# Substitutions in a minibinder against YbgC

The target was the bacterial acyl-CoA thioester hydrolase YbgC.

Target sequence: MKFTPKLSSFSIPVRIYYEDTDAGGVVYYANYLKFLERCRSEWLRAIGYRQADLLRDPGIAFVVRSVQVDFLKAARLDDQLLVDLEVEKISRVQVFFRQAIRRADESVAGGSVDLLGAAVQIVCVNSAQMKPTSIPAFLRSQLEALQ

Starting binder sequence: SRVTIYPADGGGVLVSVEKPDGTVVDAYVADGKVDATRRRRRRDDDSRRLYRDFSSFSDEQWRLLNEAIREAMRS

The predicted pose of the binder on its target:
Amino acid sequence: MKFTPKLSSFSIPVRIYYEDTDAGGVVYYANYLKFLERCRSEWLRAIGYRQADLLRDPGIAFVVRSVQVDFLKAARLDDQLLVDLEVEKISRVQVFFRQAIRRADESVAGGSVDLLGAAVQIVCVNSAQMKPTSIPAFLRSQLEALQ
Amino acid sequence: SRVTIYPADGGGVLVSVEKPDGTVVDAYVADGKVDATRRRRRRDDDSRRLYRDFSSFSDEQWRLLNEAIREAMRS
């Protein structure tokens, strides 16, 4: 089995529809943030966990401390996007994700065009008090595989 | 342009946009409204350290965040 954990260990496809675009025909800035978050949620699901279940047991949530986005090019109606997820750094209570959004494009080398890069700082909190708490070992192991 | 989004006091959100020429424009979202024109900042003054669950944003909160980003990008 081939294992390539660092460059493209997780991605999701996103198709752009009319509802995603403004009057100028480009995707709303905030929608890119939704796509980034959706990718993180889908990764969690792919490794066997749902956010709602983690809220109950072991009673944790992952909350945003900051999102930094470098916008390069806009997405438009009918674009097929690829949303990537990597982990840059993990502390006891924080995850520093590195994400990107690309547009699929068969006409270019590599098959895609970069639309944005993002750095997302996430904090693991207990859901009862919303205070930082240690990332559970089972999640830490999976996050380390994305490094 | 580089956009950085932070949680802010009162359950709000601060949007900071660094333009290619190095200028920084801030916009603040709180209390159901956008204060899209805020202040020129030294970059170290922009490093607030709060956190928020953005996944629980209502459609209104997402719309306001988008408006704040758009306004700061165009200013």

All structures and outcomes below are predictions from a model, and none was checked by experiment.

1. The first variant changed the binder's Tyr6 to Phe, Pro7 to Glu, Tyr51 to Arg and Ile69 to Phe. On the target, Tyr6 had touched Ser66, Pro7 Arg65, Tyr51 Val63, Arg65 and Pro132, and Ile69 Tyr29. Computed binding fell sharply. No reliable complex emerged, leaving the cause unclear, although Arg51 would have brought a positive charge to a partly nonpolar site beside target Arg65.

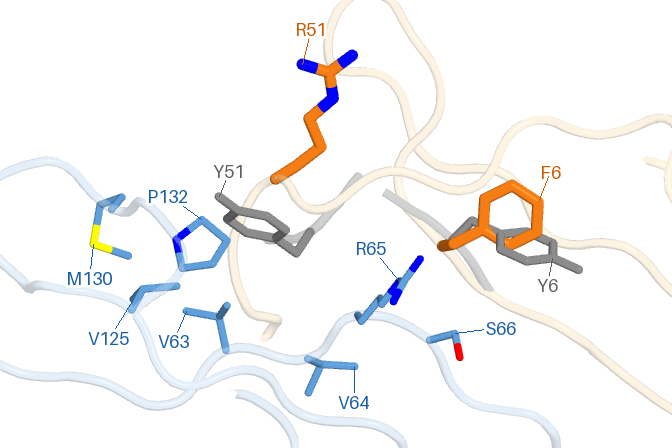
Tyr51 to Arg and Tyr6 to Phe near target Val63, Arg65, Ser66 and Pro132, with old side chains gray, new ones orange and target residues blue. Here and below, any dashes link polar atoms that lie close in one sampled model; only those that persist from model to model count as bonds in the text.

2. Arg2, in the binder's first strand, lay against target Gln68 and formed a salt bridge with Asp70. Changing Arg2 to His was predicted to weaken binding. Histidine hydrogen-bonded to both target residues, while binder Leu65 gained contact with target Leu33 and binder Arg49 left target Arg65. These shifts did not clearly explain the loss.

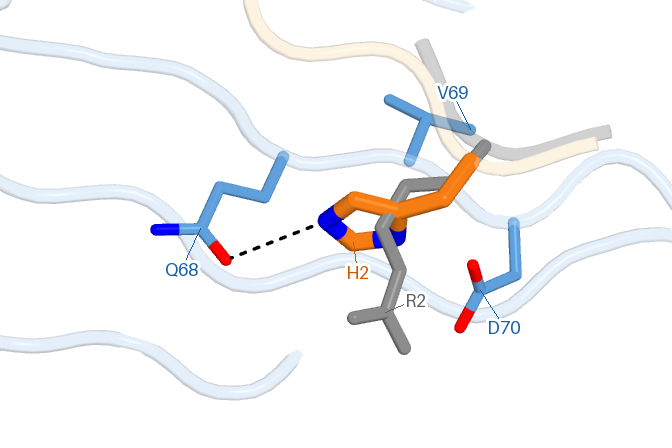
Arg2 to His beside target Gln68 and Asp70.

3. Ile5 to Leu, Pro7 to Leu and Arg49 to Tyr came together. Strand residue Ile5 had touched target Leu33 and paired its backbone with Val67, while both loop residues met target Arg65. The variant was far less likely to bind, by the model. Leu5 and Tyr49 kept the same partners, and Leu7 moved to target Val64. Losing isoleucine's strand preference or proline's rigidity may have mattered.

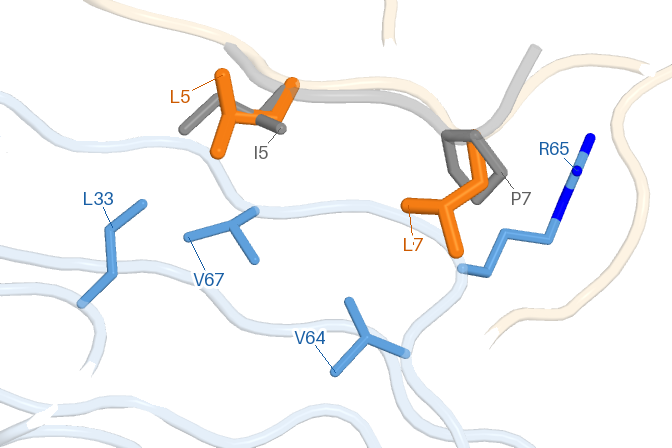
Ile5 to Leu and Pro7 to Leu with target Leu33, Val64, Arg65 and Val67.

4. Three loop positions changed: Gly11 to Asp, Arg49 to His and Leu50 to Gly. Gly11 had no lasting target contact, Arg49 pressed against the like-charged target Arg65, and Leu50 grazed target Val64 and Arg65. Computed binding went up, and this variant replaced the starting design as the incumbent. Asp11 made no steady contact, and His49 and Gly50 only brushed the target. Relief of charge repulsion was a plausible contributor, though no substitution was isolated.

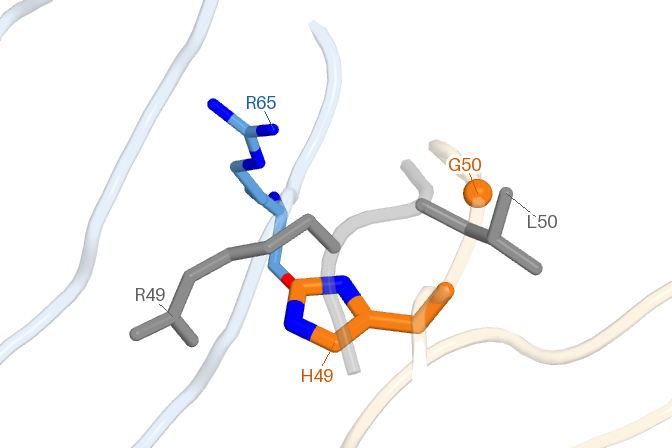
Arg49 to His and Leu50 to Gly near target Arg65.

5. Arg2 to Lys altered the residue that met target Gln68 and Asp70. Predicted binding was essentially unchanged, and the incumbent stayed. Lysine still rested on Gln68 but formed no salt bridge, suggesting that the ion pair was dispensable.

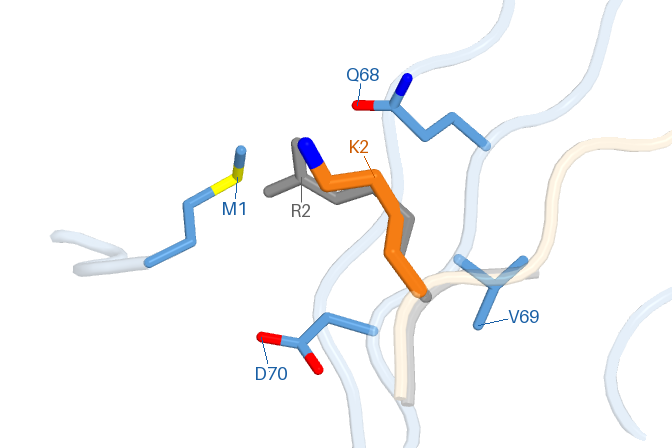
Arg2 to Lys beside target Gln68 and Asp70.

6. Ser55 to Ala removed a loop hydroxyl that had only skimmed target Glu37 and Gln51. This was expected neither to help nor to hurt, and was not retained. Alanine still brushed Glu37, so the hydroxyl apparently contributed little.

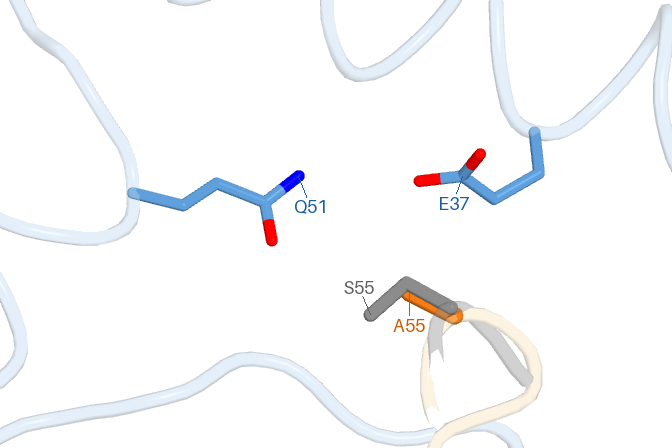
Ser55 to Ala near target Glu37 and Gln51.

7. Loop residue Arg52 shared a backbone hydrogen bond with target Val64. With Arg52 to Gln, computed binding held level and the incumbent remained. The bond persisted, probably because it did not involve the side chain.

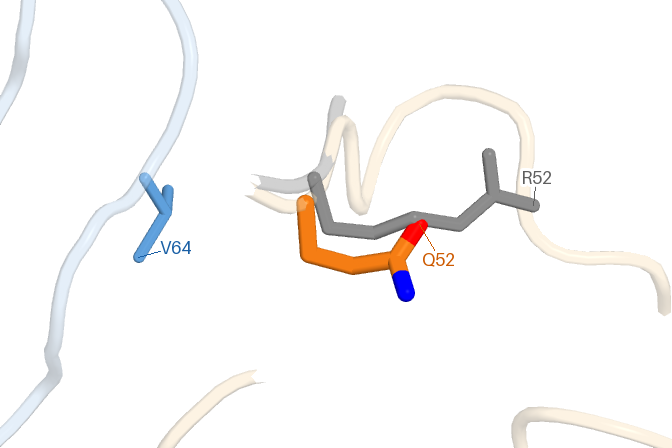
Arg52 to Gln beside target Val64.

8. Ile69 to Tyr enlarged a helix residue that sat against target Tyr29. A large weakening of binding was predicted. Tyr69 still touched Tyr29, but the binder's Arg70 and Met73 no longer did, as though the bulky ring held the helix away.

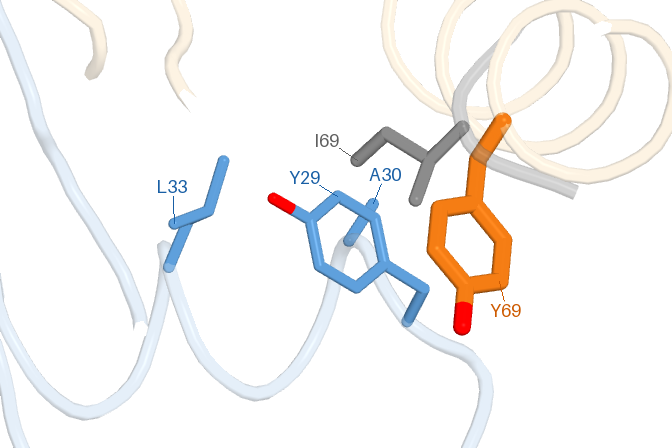
Ile69 to Tyr with target Tyr29, Ala30 and Leu33.

9. This variant combined Arg2 to Ser, Tyr6 to Trp, Phe54 to Leu and Ser55 to Thr. The old residues had met target Gln68 and Asp70, Ser66, Val64 and, faintly, Glu37 and Gln51, respectively. The combination was expected to hurt binding. Ser2 hydrogen-bonded to Gln68 and Asp70, Trp6 and Leu54 kept their partners, Thr55 settled on Glu37, and binder Arg70 gained a salt bridge with target Asp22. These contacts offered no clear explanation.

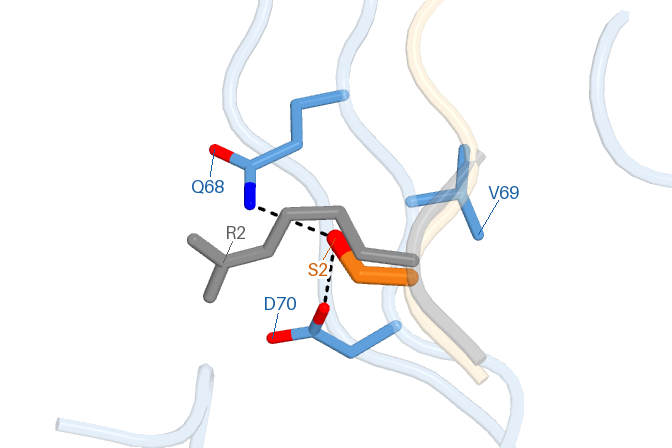
Arg2 to Ser beside target Gln68 and Asp70.

10. Thr4 to Val accompanied Tyr51 to Phe and Ile69 to Thr. Thr4 had grazed target Val67 and Gln68, Tyr51 had lain among target Val63, Arg65, Val123 and Pro132, and Ile69 had touched target Tyr29. Computed binding went down. Val4 leaned on Gln68 and the other two kept their partners. The missing tyrosine hydroxyl or the smaller, more polar Thr69 could have been responsible.

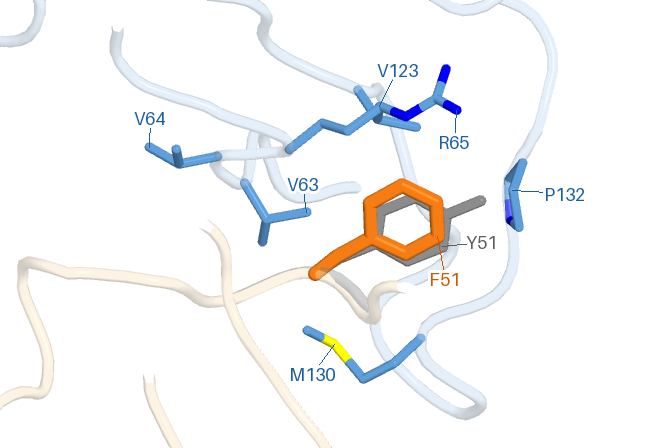
Tyr51 to Phe among target Val63, Arg65, Val123 and Pro132.

11. Arg52 to Lys kept the charge of the residue whose backbone bonded to target Val64. By the model, binding was about as likely as before, so the incumbent stood. The bond survived again, consistent with a role confined to the main chain.

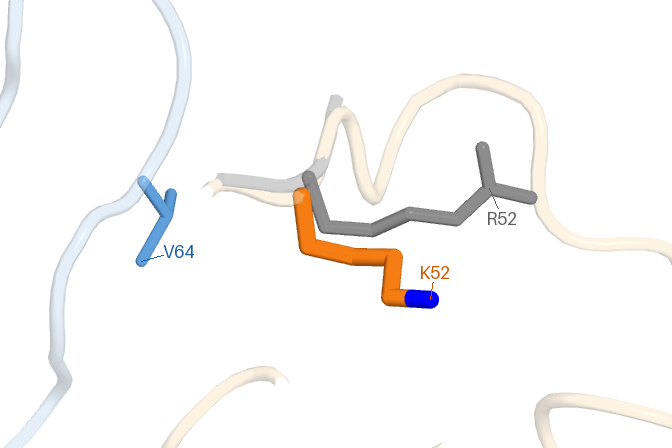
Arg52 to Lys beside target Val64.

12. Arg2 to Thr shortened the side chain that reached target Gln68 and Asp70. No appreciable change in binding was predicted, and arginine was kept. Threonine touched Gln68 and hydrogen-bonded to Asp70, indicating that a positive charge was unnecessary here.

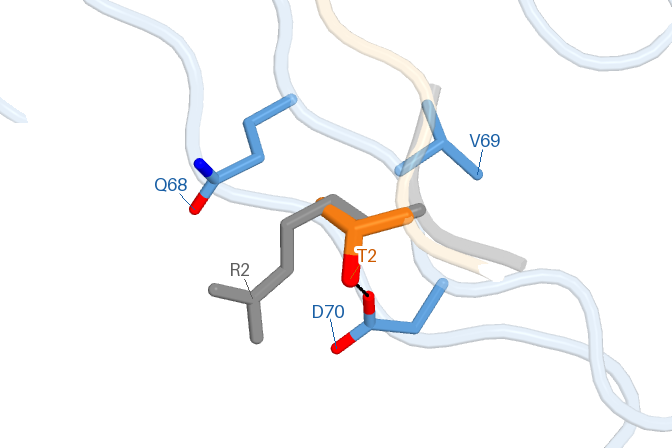
Arg2 to Thr beside target Gln68 and Asp70.

13. Gly12 to Arg and Ser47 to Pro, at loop positions without steady target contact, joined Phe54 to Met and Asn66 to Glu. Phe54 had rested on target Val64, while helix residue Asn66 had touched target Tyr28 and Ala30 and hydrogen-bonded to the backbone of Tyr29 and Ala30. The set was predicted to strengthen binding and became the incumbent. Arg12 and Pro47 made no lasting contact, Met54 stayed on Val64, and Glu66 kept the hydrogen bonds while lying against Tyr28 and Tyr29. Binder Pro7 reached target Val64, and binder Tyr51 traded target Val123 for Val125 and bonded to the backbone of Met130. A carboxylate may suit the backbone amides at the start of the target helix, but credit could not be divided.

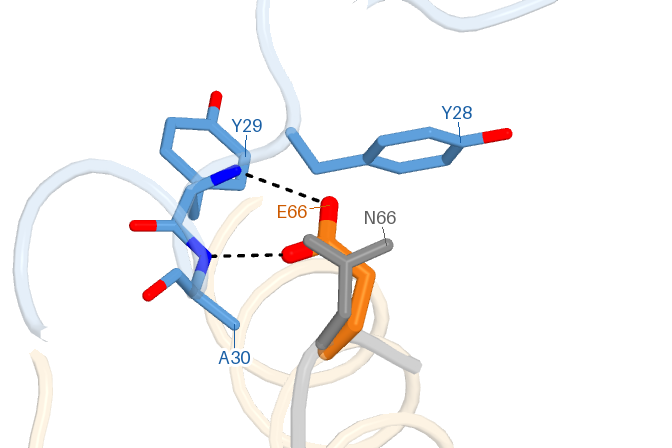
Asn66 to Glu with target Tyr28, Tyr29 and Ala30.

14. The next substitutions were Ile5 to Thr, Tyr6 to Leu, Asp53 to Tyr and Arg70 to Ile. On the target, Ile5 had engaged Leu33 and Val67, Tyr6 had touched Ser66, Asp53 had grazed Val63, and Arg70 had met Tyr29 and formed a salt bridge with Asp22. Binding became much less likely, by the model, which found no dependable arrangement. A polar residue facing Leu33 or the removal of the salt bridge might have contributed.

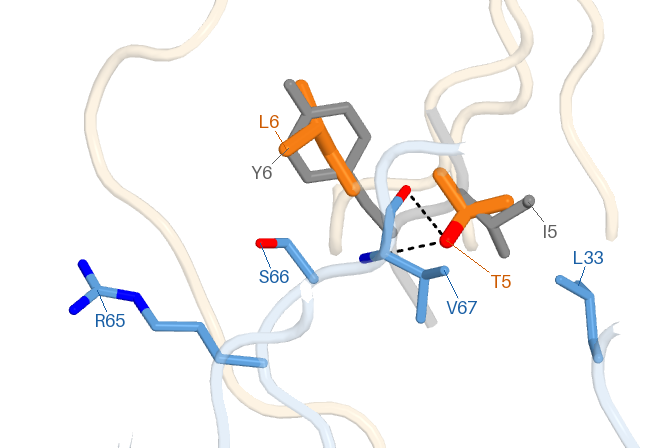
Ile5 to Thr and Tyr6 to Leu with target Leu33, Ser66 and Val67.

15. Ile5 to Tyr, Asp53 to Trp and Ser55 to Tyr introduced aromatic rings. Ile5 had engaged target Leu33 and Val67, whereas Asp53 and Ser55 had only brushed target Val63 and Glu37. Computed binding dropped steeply. Tyr5 added side-chain contact with Val67, Trp53 met target Leu55, Val63 and Met130, and Tyr55 met target Glu37 and Gln51. However, binder Tyr51 lost target Val125 and its bond to Met130, and binder Trp62 lost target Ala30, suggesting that the added bulk displaced established contacts.

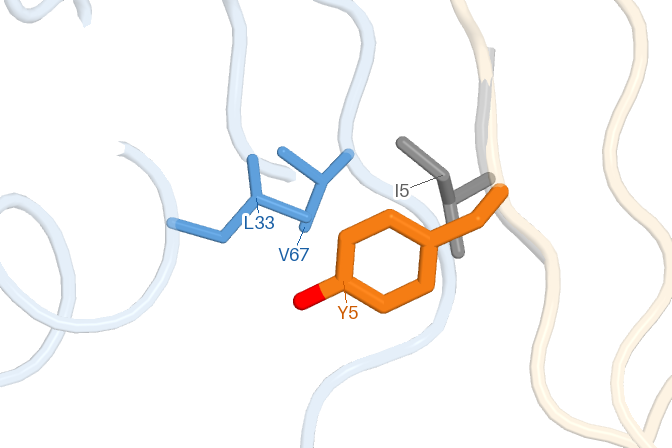
Ile5 to Tyr with target Leu33 and Val67.

16. Ile5 to Val, Tyr6 to His and Met54 to Phe altered residues touching target Leu33, Ser66 and Val64, respectively. Together they were expected to hurt binding severely. Val5 kept the backbone pairing with target Val67 but lost Leu33. His6 stayed on Ser66 and bonded to the backbone of target Arg65, Phe54 stayed on Val64, and binder Pro7 left Val64. Valine may have been too short, although it was not tried alone.

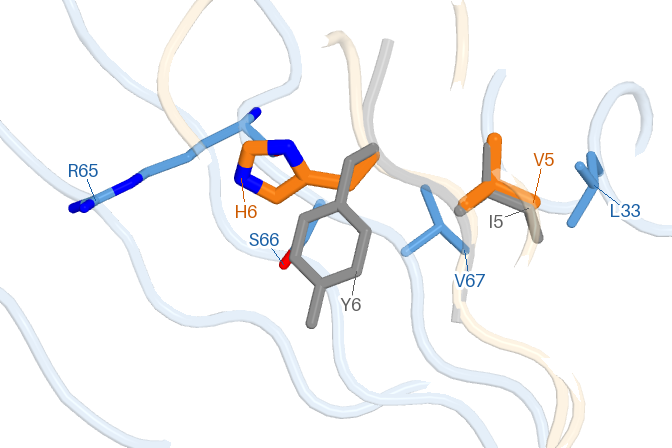
Ile5 to Val and Tyr6 to His with target Leu33, Arg65, Ser66 and Val67.

17. Arg48 to Lys changed a loop residue that had lightly touched target Arg65. Computed binding rose, making this variant the incumbent. Lys48 had no steady target contact, but binder His49 gained a backbone hydrogen bond to Arg65 and binder Tyr51 regained target Val123. Withdrawing a positive group from Arg65 may have let the loop settle.

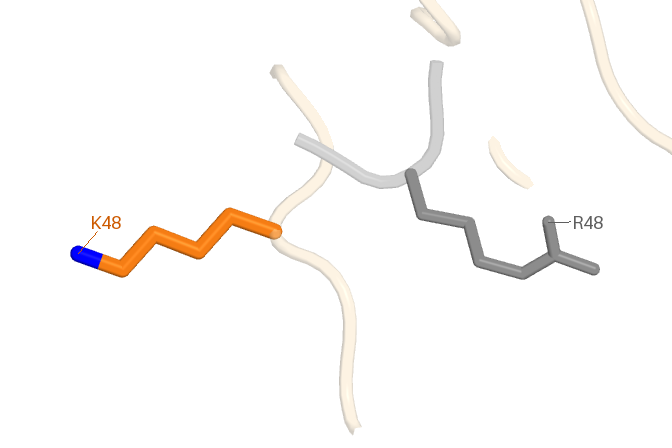
Arg48 to Lys, with the old binder laid onto the new pose and no target residue close enough to be drawn.

The best design was variant 17, which also carried the substitutions of variants 4 and 13. It was predicted, with a confidently modelled interface, to bind far better than the starting design.

Final binder sequence: SRVTIYPADGDRVLVSVEKPDGTVVDAYVADGKVDATRRRRRRDDDPKHGYRDMSSFSDEQWRLLEEAIREAMRS

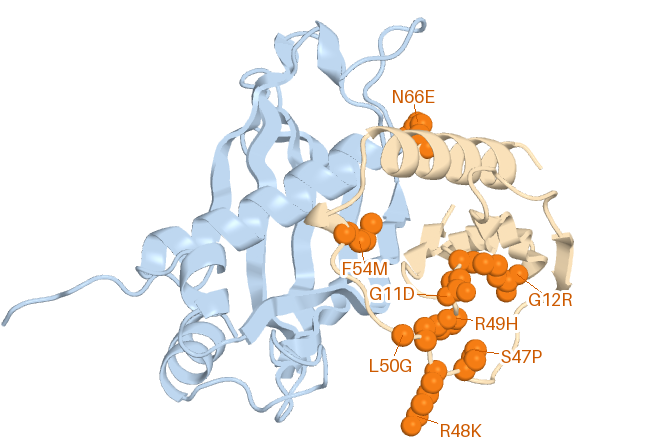
The final complex, with the target pale blue, the binder pale orange and side chains that differ from the start shown as orange spheres.

The predictions favored a binder strand paired with the target's edge, Val3 with target Val69 and Ile5 with target Val67. Ile5, which also covered target Leu33, and Tyr6, on target Ser66, seemed best preserved: every variant altering either lowered computed binding, though always alongside other substitutions. Position 2 accepted Arg, Lys or Thr, but His was disfavored.

In the binder's loops, the model favored Tyr51 among target Val63, Val123, Val125 and Pro132, with Pro7 and Met54 against target Val64. Position 52 apparently needed only its backbone. Arginines crowding target Arg65 appeared best avoided, as did combined aromatic substitutions at positions 5, 53 and 55.

On the binder's helix, the favored arrangement placed the large Trp62 on target Ala30, Leu33 and Lys34, and a hydrogen-bond acceptor, Glu66, at the backbone of target Tyr29 and Ala30. Ile69, Arg70 and Met73 gathered around Tyr29, with Arg70 also pairing with target Asp22. At position 69, the predictions favored a medium-sized aliphatic side chain and argued strongly against tyrosine.